The binder covers a largely hydrophobic patch of strands and adjoining loops on a FimD/PapC C-terminal domain-containing protein from Aeromonas. The binder is a nanobody, numbered sequentially along its chain. All structures and binding effects described here are computed predictions, however plausible, and none is measured.

Target: MVAPRRGAIVKLAYETHVGQPLLLKALRQDGSAPPFGAEVVDGRGDAVAVVGQGGLIFVRGEQGTLHVQWGNEGDERCRLDYRVPRSDPAMPYQQVAARCLTPGASS

Starting nanobody: QVQLQESGGGLVQAGGSLRLSCAASGSDLVDSQVGWYRQAPGKQRELVAVIFGGLAGLADSVKGRFTISRDNAKNTVYLQMDSLRPEDTAVYYCNAIEQDGGVRQYWGQGTQVTVSS

This is the structural model for those sequences.
Amino acid sequence: MVAPRRGAIVKLAYETHVGQPLLLKALRQDGSAPPFGAEVVDGRGDAVAVVGQGGLIFVRGEQGTLHVQWGNEGDERCRLDYRVPRSDPAMPYQQVAARCLTPGASS
Amino acid sequence: QVQLQESGGGLVQAGGSLRLSCAASGSDLVDSQVGWYRQAPGKQRELVAVIFGGLAGLADSVKGRFTISRDNAKNTVYLQMDSLRPEDTAVYYCNAIEQDGGVRQYWGQGTQVTVSS
């Protein structure tokens, strides 16, 4: 390959930017966060993140669907859809609240 | 090819301290989500600490005792473990999720931490 890969910086001939950094604050129907350490997978089933402190999920992009899971039962998973505008260049991470919904669960 | 190498494990008495290091080669960790997991015999692997973008998270079981940090110049993530307890005994694994140009996940080989009473 042609580019130096040190940090999110420079490729020798060109750069590919797959999306802006984004912090999603996941909130379940009852207002709680998914558990720390819950697995986050995308629509293809690839693990893309893990739930951090306070329900924070770090991803790149402007929109998508995530499946958060911490067990095999239906109440041990939730679906999170997100869509955010482009971030302010002065704010390297945009934090956005996002609902993470379990089908059939009451609020 | 990204490779992660853990170090710093060993035998320590309860109440003691260890610092684990996760050094990366083949890619910078600066844009990655890096986590420390542990697995005790017969137990499922659990997330202990995670760091991304300067933000850190810790499992409730280790809050106040463990600290996760990153040294970008050394391309290394550290887990400082203080006030160790016998229940902290496990193999500790470093994990990185890199989202530059696609999603790639990497695991180290693990380092043993044994805390004696």

Initially, the nanobody's CDR2 lies against target Leu23, Phe36, Gln53 and Phe58, its CDR3 against target Val48, Ala49, Val59 and Arg60, and its CDR1 against target Val50 and Arg60. Edits always name nanobody residues. Each candidate is compared with the parent, the best design so far, and its edits are dropped unless it takes that role.

The first candidate is p.Asp28Ile + p.Gly57Asp + p.Leu58Tyr + p.Gly102Thr. In CDR2, Gly57 grazes target Phe36 and Gln53, and Leu58 hydrogen-bonds through its backbone to that glutamine. The other two lack steady contacts. The set is predicted to boost binding and becomes the parent. Asp57 packs against target Gly52 and Gln53 and bonds to the latter's backbone, while Tyr58 keeps the existing bond. This may outweigh contacts lost by nanobody Val50 and Gln99, though no edit is isolated.

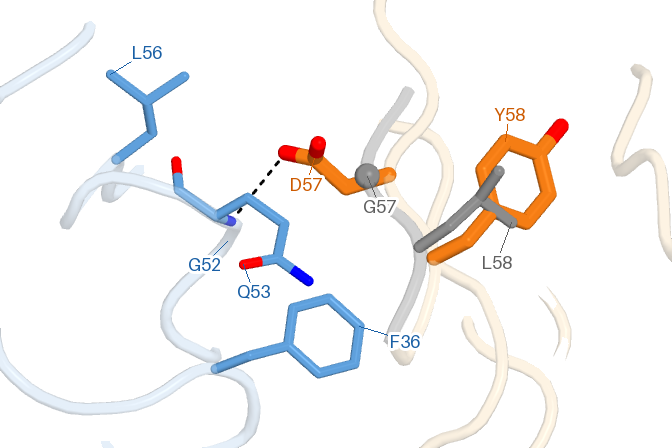
The p.Gly57Asp and p.Leu58Tyr edits near target Phe36, Gly52 and Gln53, with old side chains gray, new ones orange and target residues blue. The close-ups each come from a single predicted structure, whose polar contacts are dashed; the text counts only contacts that most of the models share.

Next comes p.Val50Phe + p.Tyr58Val + p.Asp100Val + p.Thr102Asn. Nanobody Val50 rests on the target's own Val50, Tyr58 bonds to target Gln53, Asp100 brushes target Val18, and Thr102 has no stable partner. The predicted effect is strongly negative. No reliable complex emerges, perhaps because phenylalanine crowds a valine-sized space.

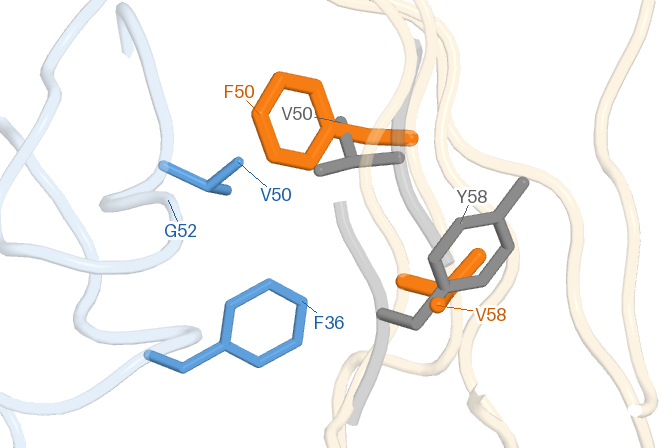
The p.Val50Phe and p.Tyr58Val edits beside target Phe36, Val50 and Gly52.

In p.Gln33Phe + p.Gly53Ala, the CDR1 glutamine being replaced touches target Ala49 and bonds to the backbone of target Val50, while the CDR2 glycine just reaches target Tyr93. The pair is expected to reduce affinity sharply. The binding orientation becomes uncertain. The ring may be too bulky, or CDR2 may need glycine's flexibility.

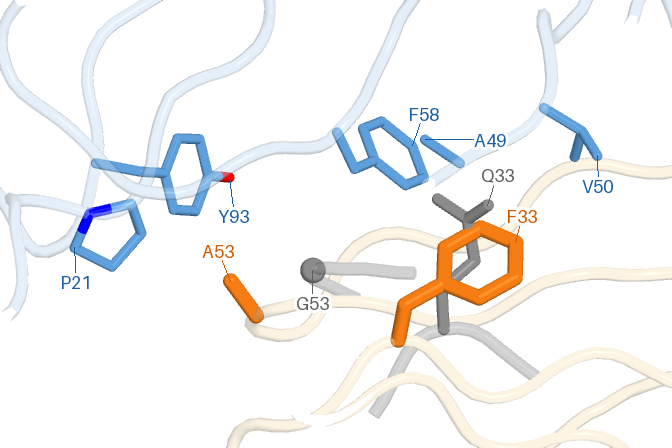
The p.Gln33Phe and p.Gly53Ala edits with target Ala49, Val50, Phe58 and Tyr93.

The candidate p.Val50Ile + p.Ile97Val alters two hydrophobic contacts, CDR2 Val50 with target Val50 and CDR3 Ile97 with target Val48 and Ala49. It is predicted to be very harmful. The nanobody has no dependable placement, suggesting that at least one site is sensitive to a single carbon more or less.

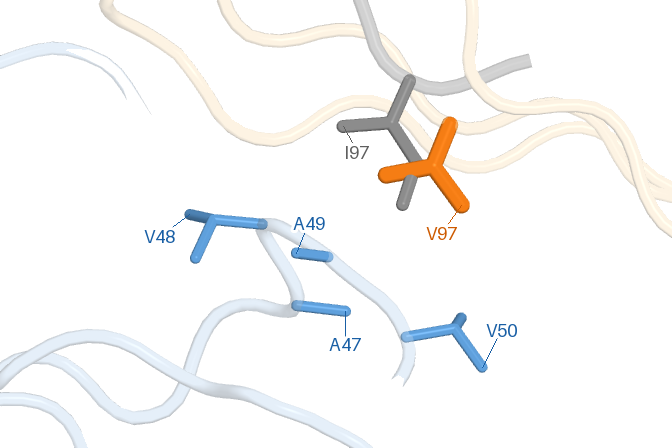
The p.Ile97Val edit against target Ala47, Val48, Ala49 and Val50.

With p.Ser32Ala + p.Gln33Ile, CDR1 gives up a serine without steady contacts and the glutamine that meets target Ala49 and Val50. This is expected to enhance affinity, and the candidate becomes the parent. Ile33 forgoes the hydrogen bond but packs against both Ala49 and Phe58 of the target. A medium-sized aliphatic group probably suits this nonpolar spot, although Ala32 could contribute indirectly.

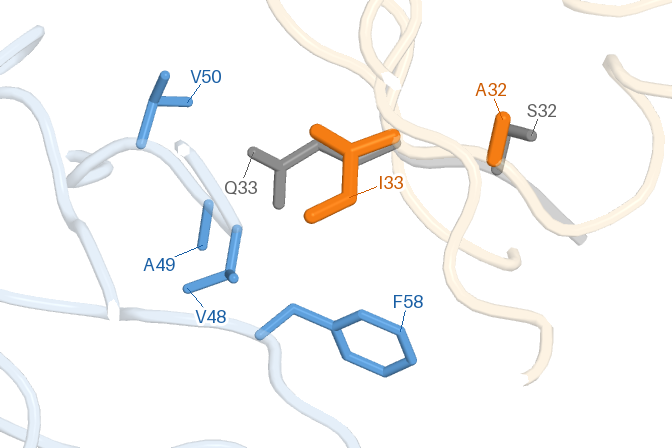
The p.Gln33Ile and p.Ser32Ala edits near target Ala49, Val50 and Phe58.

The set p.Phe52His + p.Leu55Trp + p.Gln99Asn + p.Asp100Ala spans CDR2 and CDR3. Phe52 and Leu55 share target Leu23, and Phe52 also covers target Phe58. Gln99 bonds to the backbone of target Val48 and Phe58, and Asp100 skims target Val18. The changes are predicted to diminish binding greatly. No convincing arrangement remains. Histidine is more polar than phenylalanine and asparagine shorter than glutamine, so both packing and hydrogen bonds may suffer.

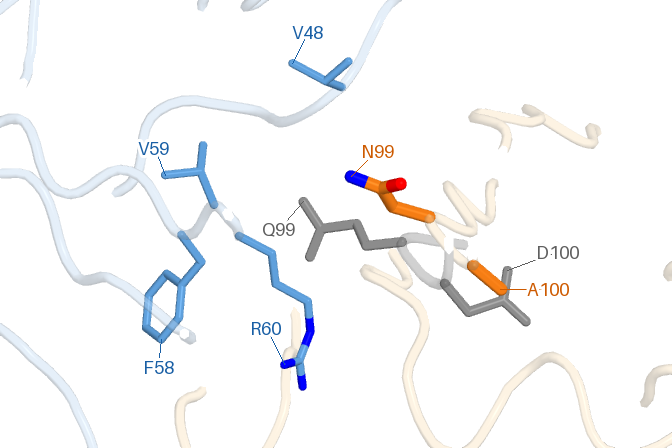
The p.Gln99Asn and p.Asp100Ala edits beside target Val48, Phe58, Val59 and Arg60.

In p.Asp31Asn + p.Ala59Leu + p.Ile97Val + p.Gly101Val, the outgoing Asp31 and Gly101 lightly touch target Arg60 and Val18, respectively. Ala59 sits on target Phe36, and Ile97 on target Val48 and Ala49. A large loss of affinity is expected. The complex is unresolved, and lost charge, crowding and reduced packing are all possible causes.

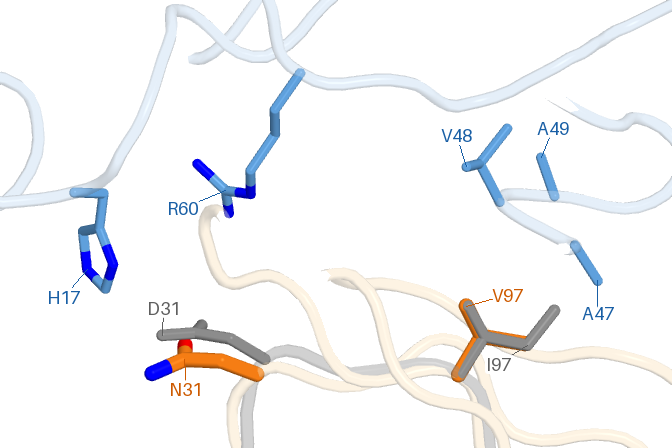
The p.Ile97Val and p.Asp31Asn edits, overlaid on the earlier design's pose, with target Val48, Ala49 and Arg60.

Another candidate is p.Phe52Lys + p.Asp57Tyr + p.Gln99Lys + p.Val103Trp. Phe52 covers target Leu23 and Phe58, and Asp57 now contacts target Phe36, Gly52 and Gln53. Gln99 supplies its backbone-directed bonds, and Val103 leans on target Val48. The predicted effect is severely negative. With no credible placement to inspect, one can only infer that lysines and large rings fit this surface poorly.

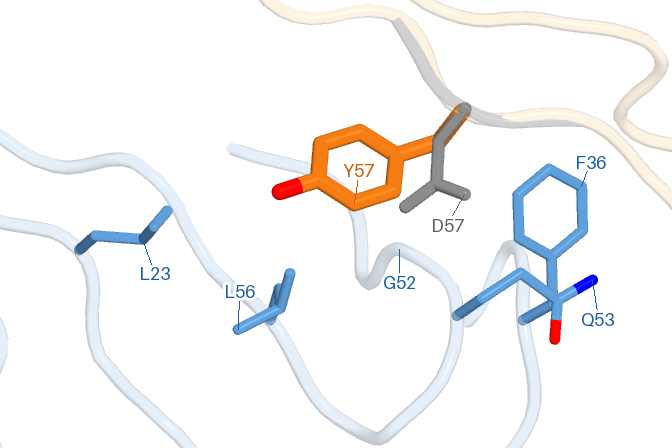
The p.Asp57Tyr edit, overlaid on the earlier design's pose, near target Phe36, Gly52 and Gln53.

The pair p.Leu55Met + p.Ile97Phe replaces the leucine on target Leu23 and the isoleucine on target Val48 and Ala49. It is predicted to be harmful. Both new residues keep those contacts, with Met55 adding target Tyr93 and Phe97 adding target Ala47, but nanobody Gln99 loses its bonds to the target backbone. The ring may displace CDR3, so that extra packing comes at the cost of hydrogen bonds.

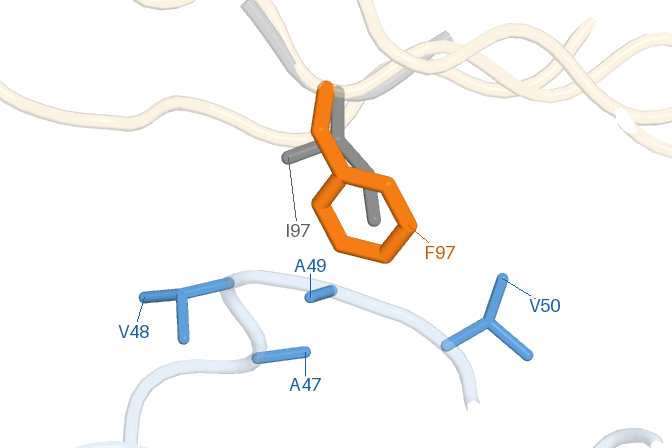
The p.Ile97Phe edit against target Ala47, Val48, Ala49 and Val50.

Within CDR2, p.Leu55Ile + p.Asp57Ser changes the leucine on target Leu23 and the aspartate on target Phe36, Gly52 and Gln53. The pair is predicted to be harmless, with no clear gain, so the parent stays. Both replacements reproduce the old contacts, although framework Asp60 loses a bond to target Gln53. Position 57 apparently needs no negative charge.

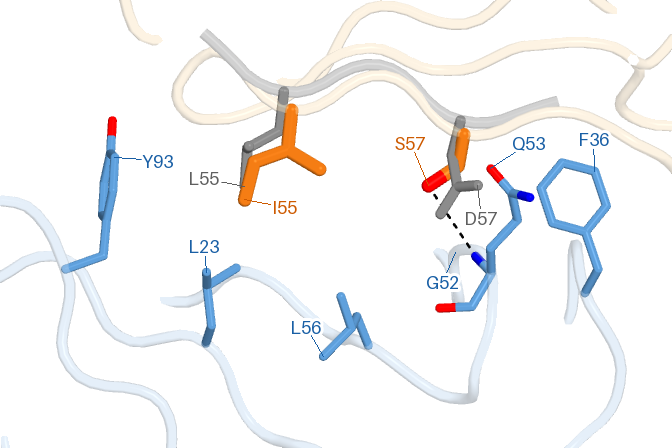
The p.Asp57Ser and p.Leu55Ile edits with target Leu23, Phe36, Gly52 and Gln53.

The candidate p.Asp57Thr + p.Gln105His changes the same aspartate and a CDR3 glutamine that grazes target Ala47. It is expected to reduce affinity substantially. Thr57 keeps its bond and packing with target Gln53 but leaves target Phe36 and Gly52, and framework Leu47 loses target Val50. His105 packs on target Ala47 and bonds to its backbone. Threonine's branching may be awkward, but these shifts hardly explain so large a drop.

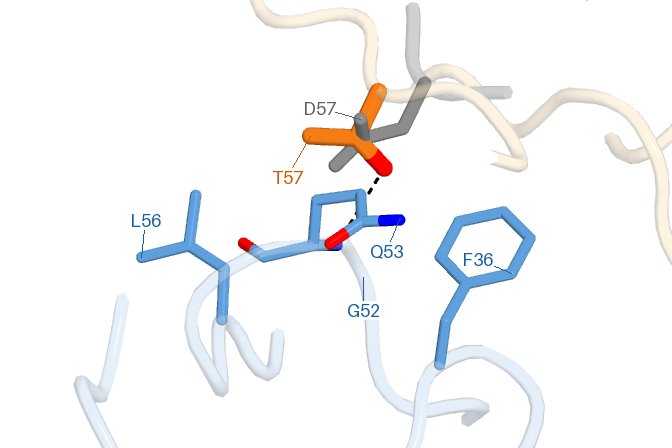
The p.Asp57Thr edit beside target Phe36, Gly52, Gln53 and Leu56.

In CDR3, p.Ile97Val + p.Gly101Glu shortens the side chain on target Val48 and Ala49 and replaces the glycine brushing target Val18. This is predicted to diminish binding drastically. No trustworthy complex forms. Every candidate with Val97 has fared this way, which suggests isoleucine's extra carbon matters, though that edit never appears alone.

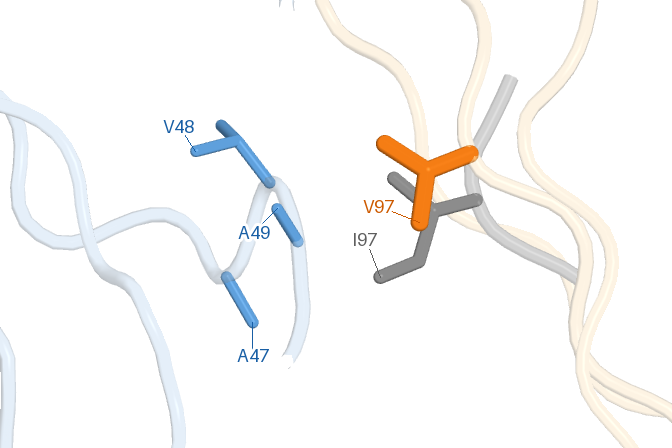
The p.Ile97Val edit with target Ala47, Val48 and Ala49.

With p.Tyr58Thr + p.Gly101Thr, the tyrosine bonded to target Gln53 and the glycine near target Val18 both become threonine. The predicted effect is neutral, and the parent is retained. Thr58 preserves the bond, presumably because it comes from the backbone, and Thr101 has no steady partner. Nanobody Val50 regains target Phe36, while Asp57 loses target Gly52.

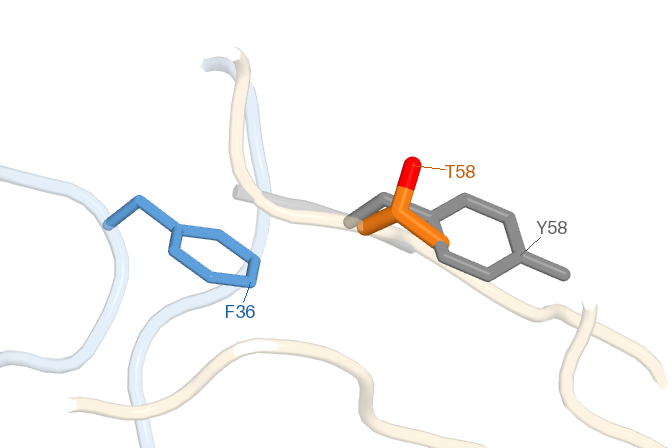
The p.Tyr58Thr edit near target Phe36.

The pair p.Asp57Arg + p.Val103Thr replaces the aspartate against target Phe36, Gly52 and Gln53 and the valine against target Val48. It is predicted to be highly harmful. The nanobody cannot be placed with confidence. Arginine may be too long for its site, and threonine brings a hydroxyl to a nonpolar contact.

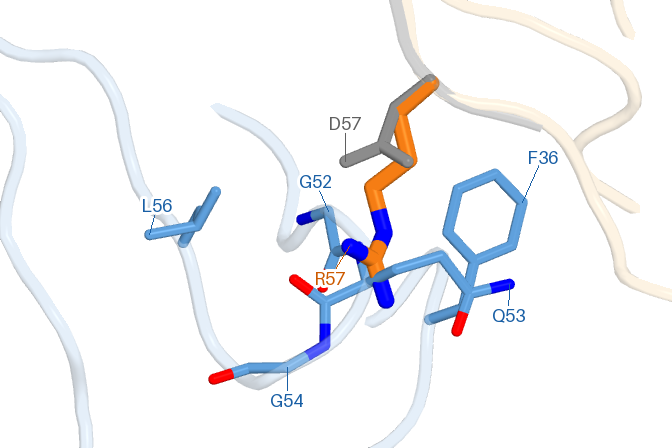
The p.Asp57Arg edit, overlaid on the earlier design's pose, beside target Phe36, Gly52 and Gln53.

The set p.Phe52Leu + p.Leu55Ser + p.Asp57Asn + p.Tyr58Thr alters the CDR2 residues covering target Leu23 and Phe58 and those bonded to target Gln53. Affinity is expected to fall steeply. The arrangement is again uncertain. Since Thr58 was tolerated earlier, reduced hydrophobic cover at 52 and 55 is a plausible cause, though Asn57 cannot be excluded.

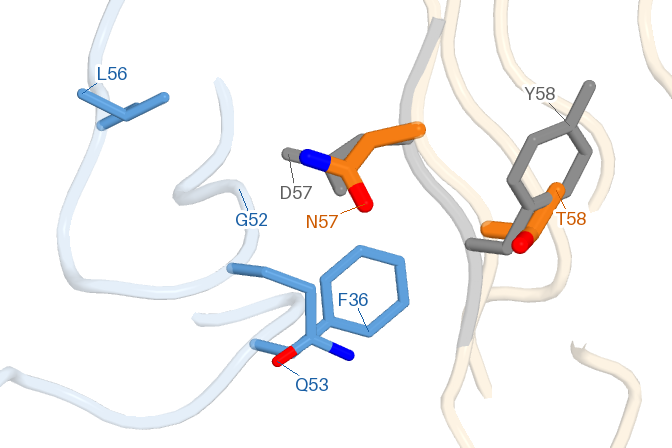
The p.Asp57Asn and p.Tyr58Thr edits, overlaid on the earlier design's pose, with target Phe36, Gly52 and Gln53.

The candidate p.Leu29Ser + p.Arg104Lys changes a CDR1 and a CDR3 residue, neither in steady contact with the target. It is predicted to be helpful and becomes the parent. The new residues make no steady contacts either, but nanobody Phe52 gains packing against target Gly52 and Leu56. The effect is presumably indirect, perhaps through loop shape.

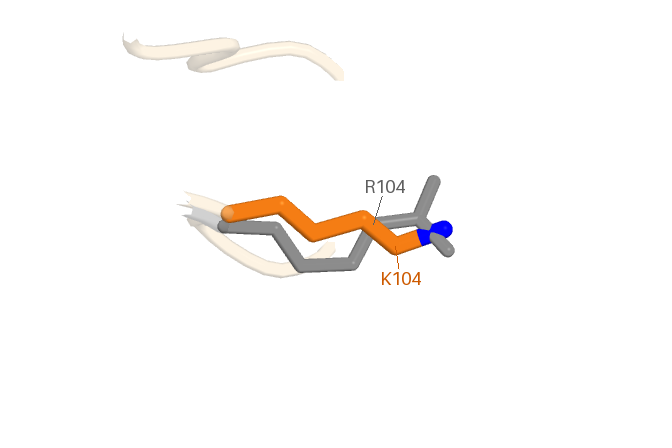
The p.Arg104Lys edit, with no target residue close enough to be drawn.

This last parent is the best design overall, with a confidently modelled interface and predicted binding far better than at the start. It carries p.Asp28Ile + p.Leu29Ser + p.Ser32Ala + p.Gln33Ile + p.Gly57Asp + p.Leu58Tyr + p.Gly102Thr + p.Arg104Lys.

Final nanobody: QVQLQESGGGLVQAGGSLRLSCAASGSISVDAIVGWYRQAPGKQRELVAVIFGGLADYADSVKGRFTISRDNAKNTVYLQMDSLRPEDTAVYYCNAIEQDGTVKQYWGQGTQVTVSS

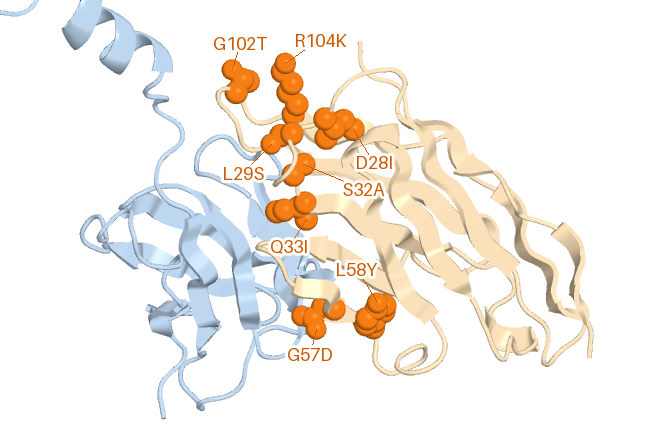
The final complex, with the target pale blue, the nanobody pale orange and side chains that differ from the start as orange spheres.

For this target, the predictions favor closely fitted hydrophobic side chains: nanobody Ile33 on target Ala49 and Phe58, Phe52 on target Gly52, Leu56 and Phe58, and leucine or isoleucine at 55 on target Leu23. Nanobody Leu47 and Ala59 cover target Phe36, while Ile97 and Val103 cover target Val48.

The favored polar anchors are nanobody Gln99, bonded to the backbone of target Val48 and Phe58, and Asp31, in a salt bridge with target Arg60. Target Gln53 is held by nanobody Asp60, the backbone at 58, and aspartate or serine at 57.

The predictions argue against resizing nanobody residues 50 and 97, putting bulky or branched residues at 57, making the hydrophobic contacts polar, and adding packing at the expense of Gln99's bonds. Because the edits come in groups, these warnings apply more firmly to the combinations than to any single substitution.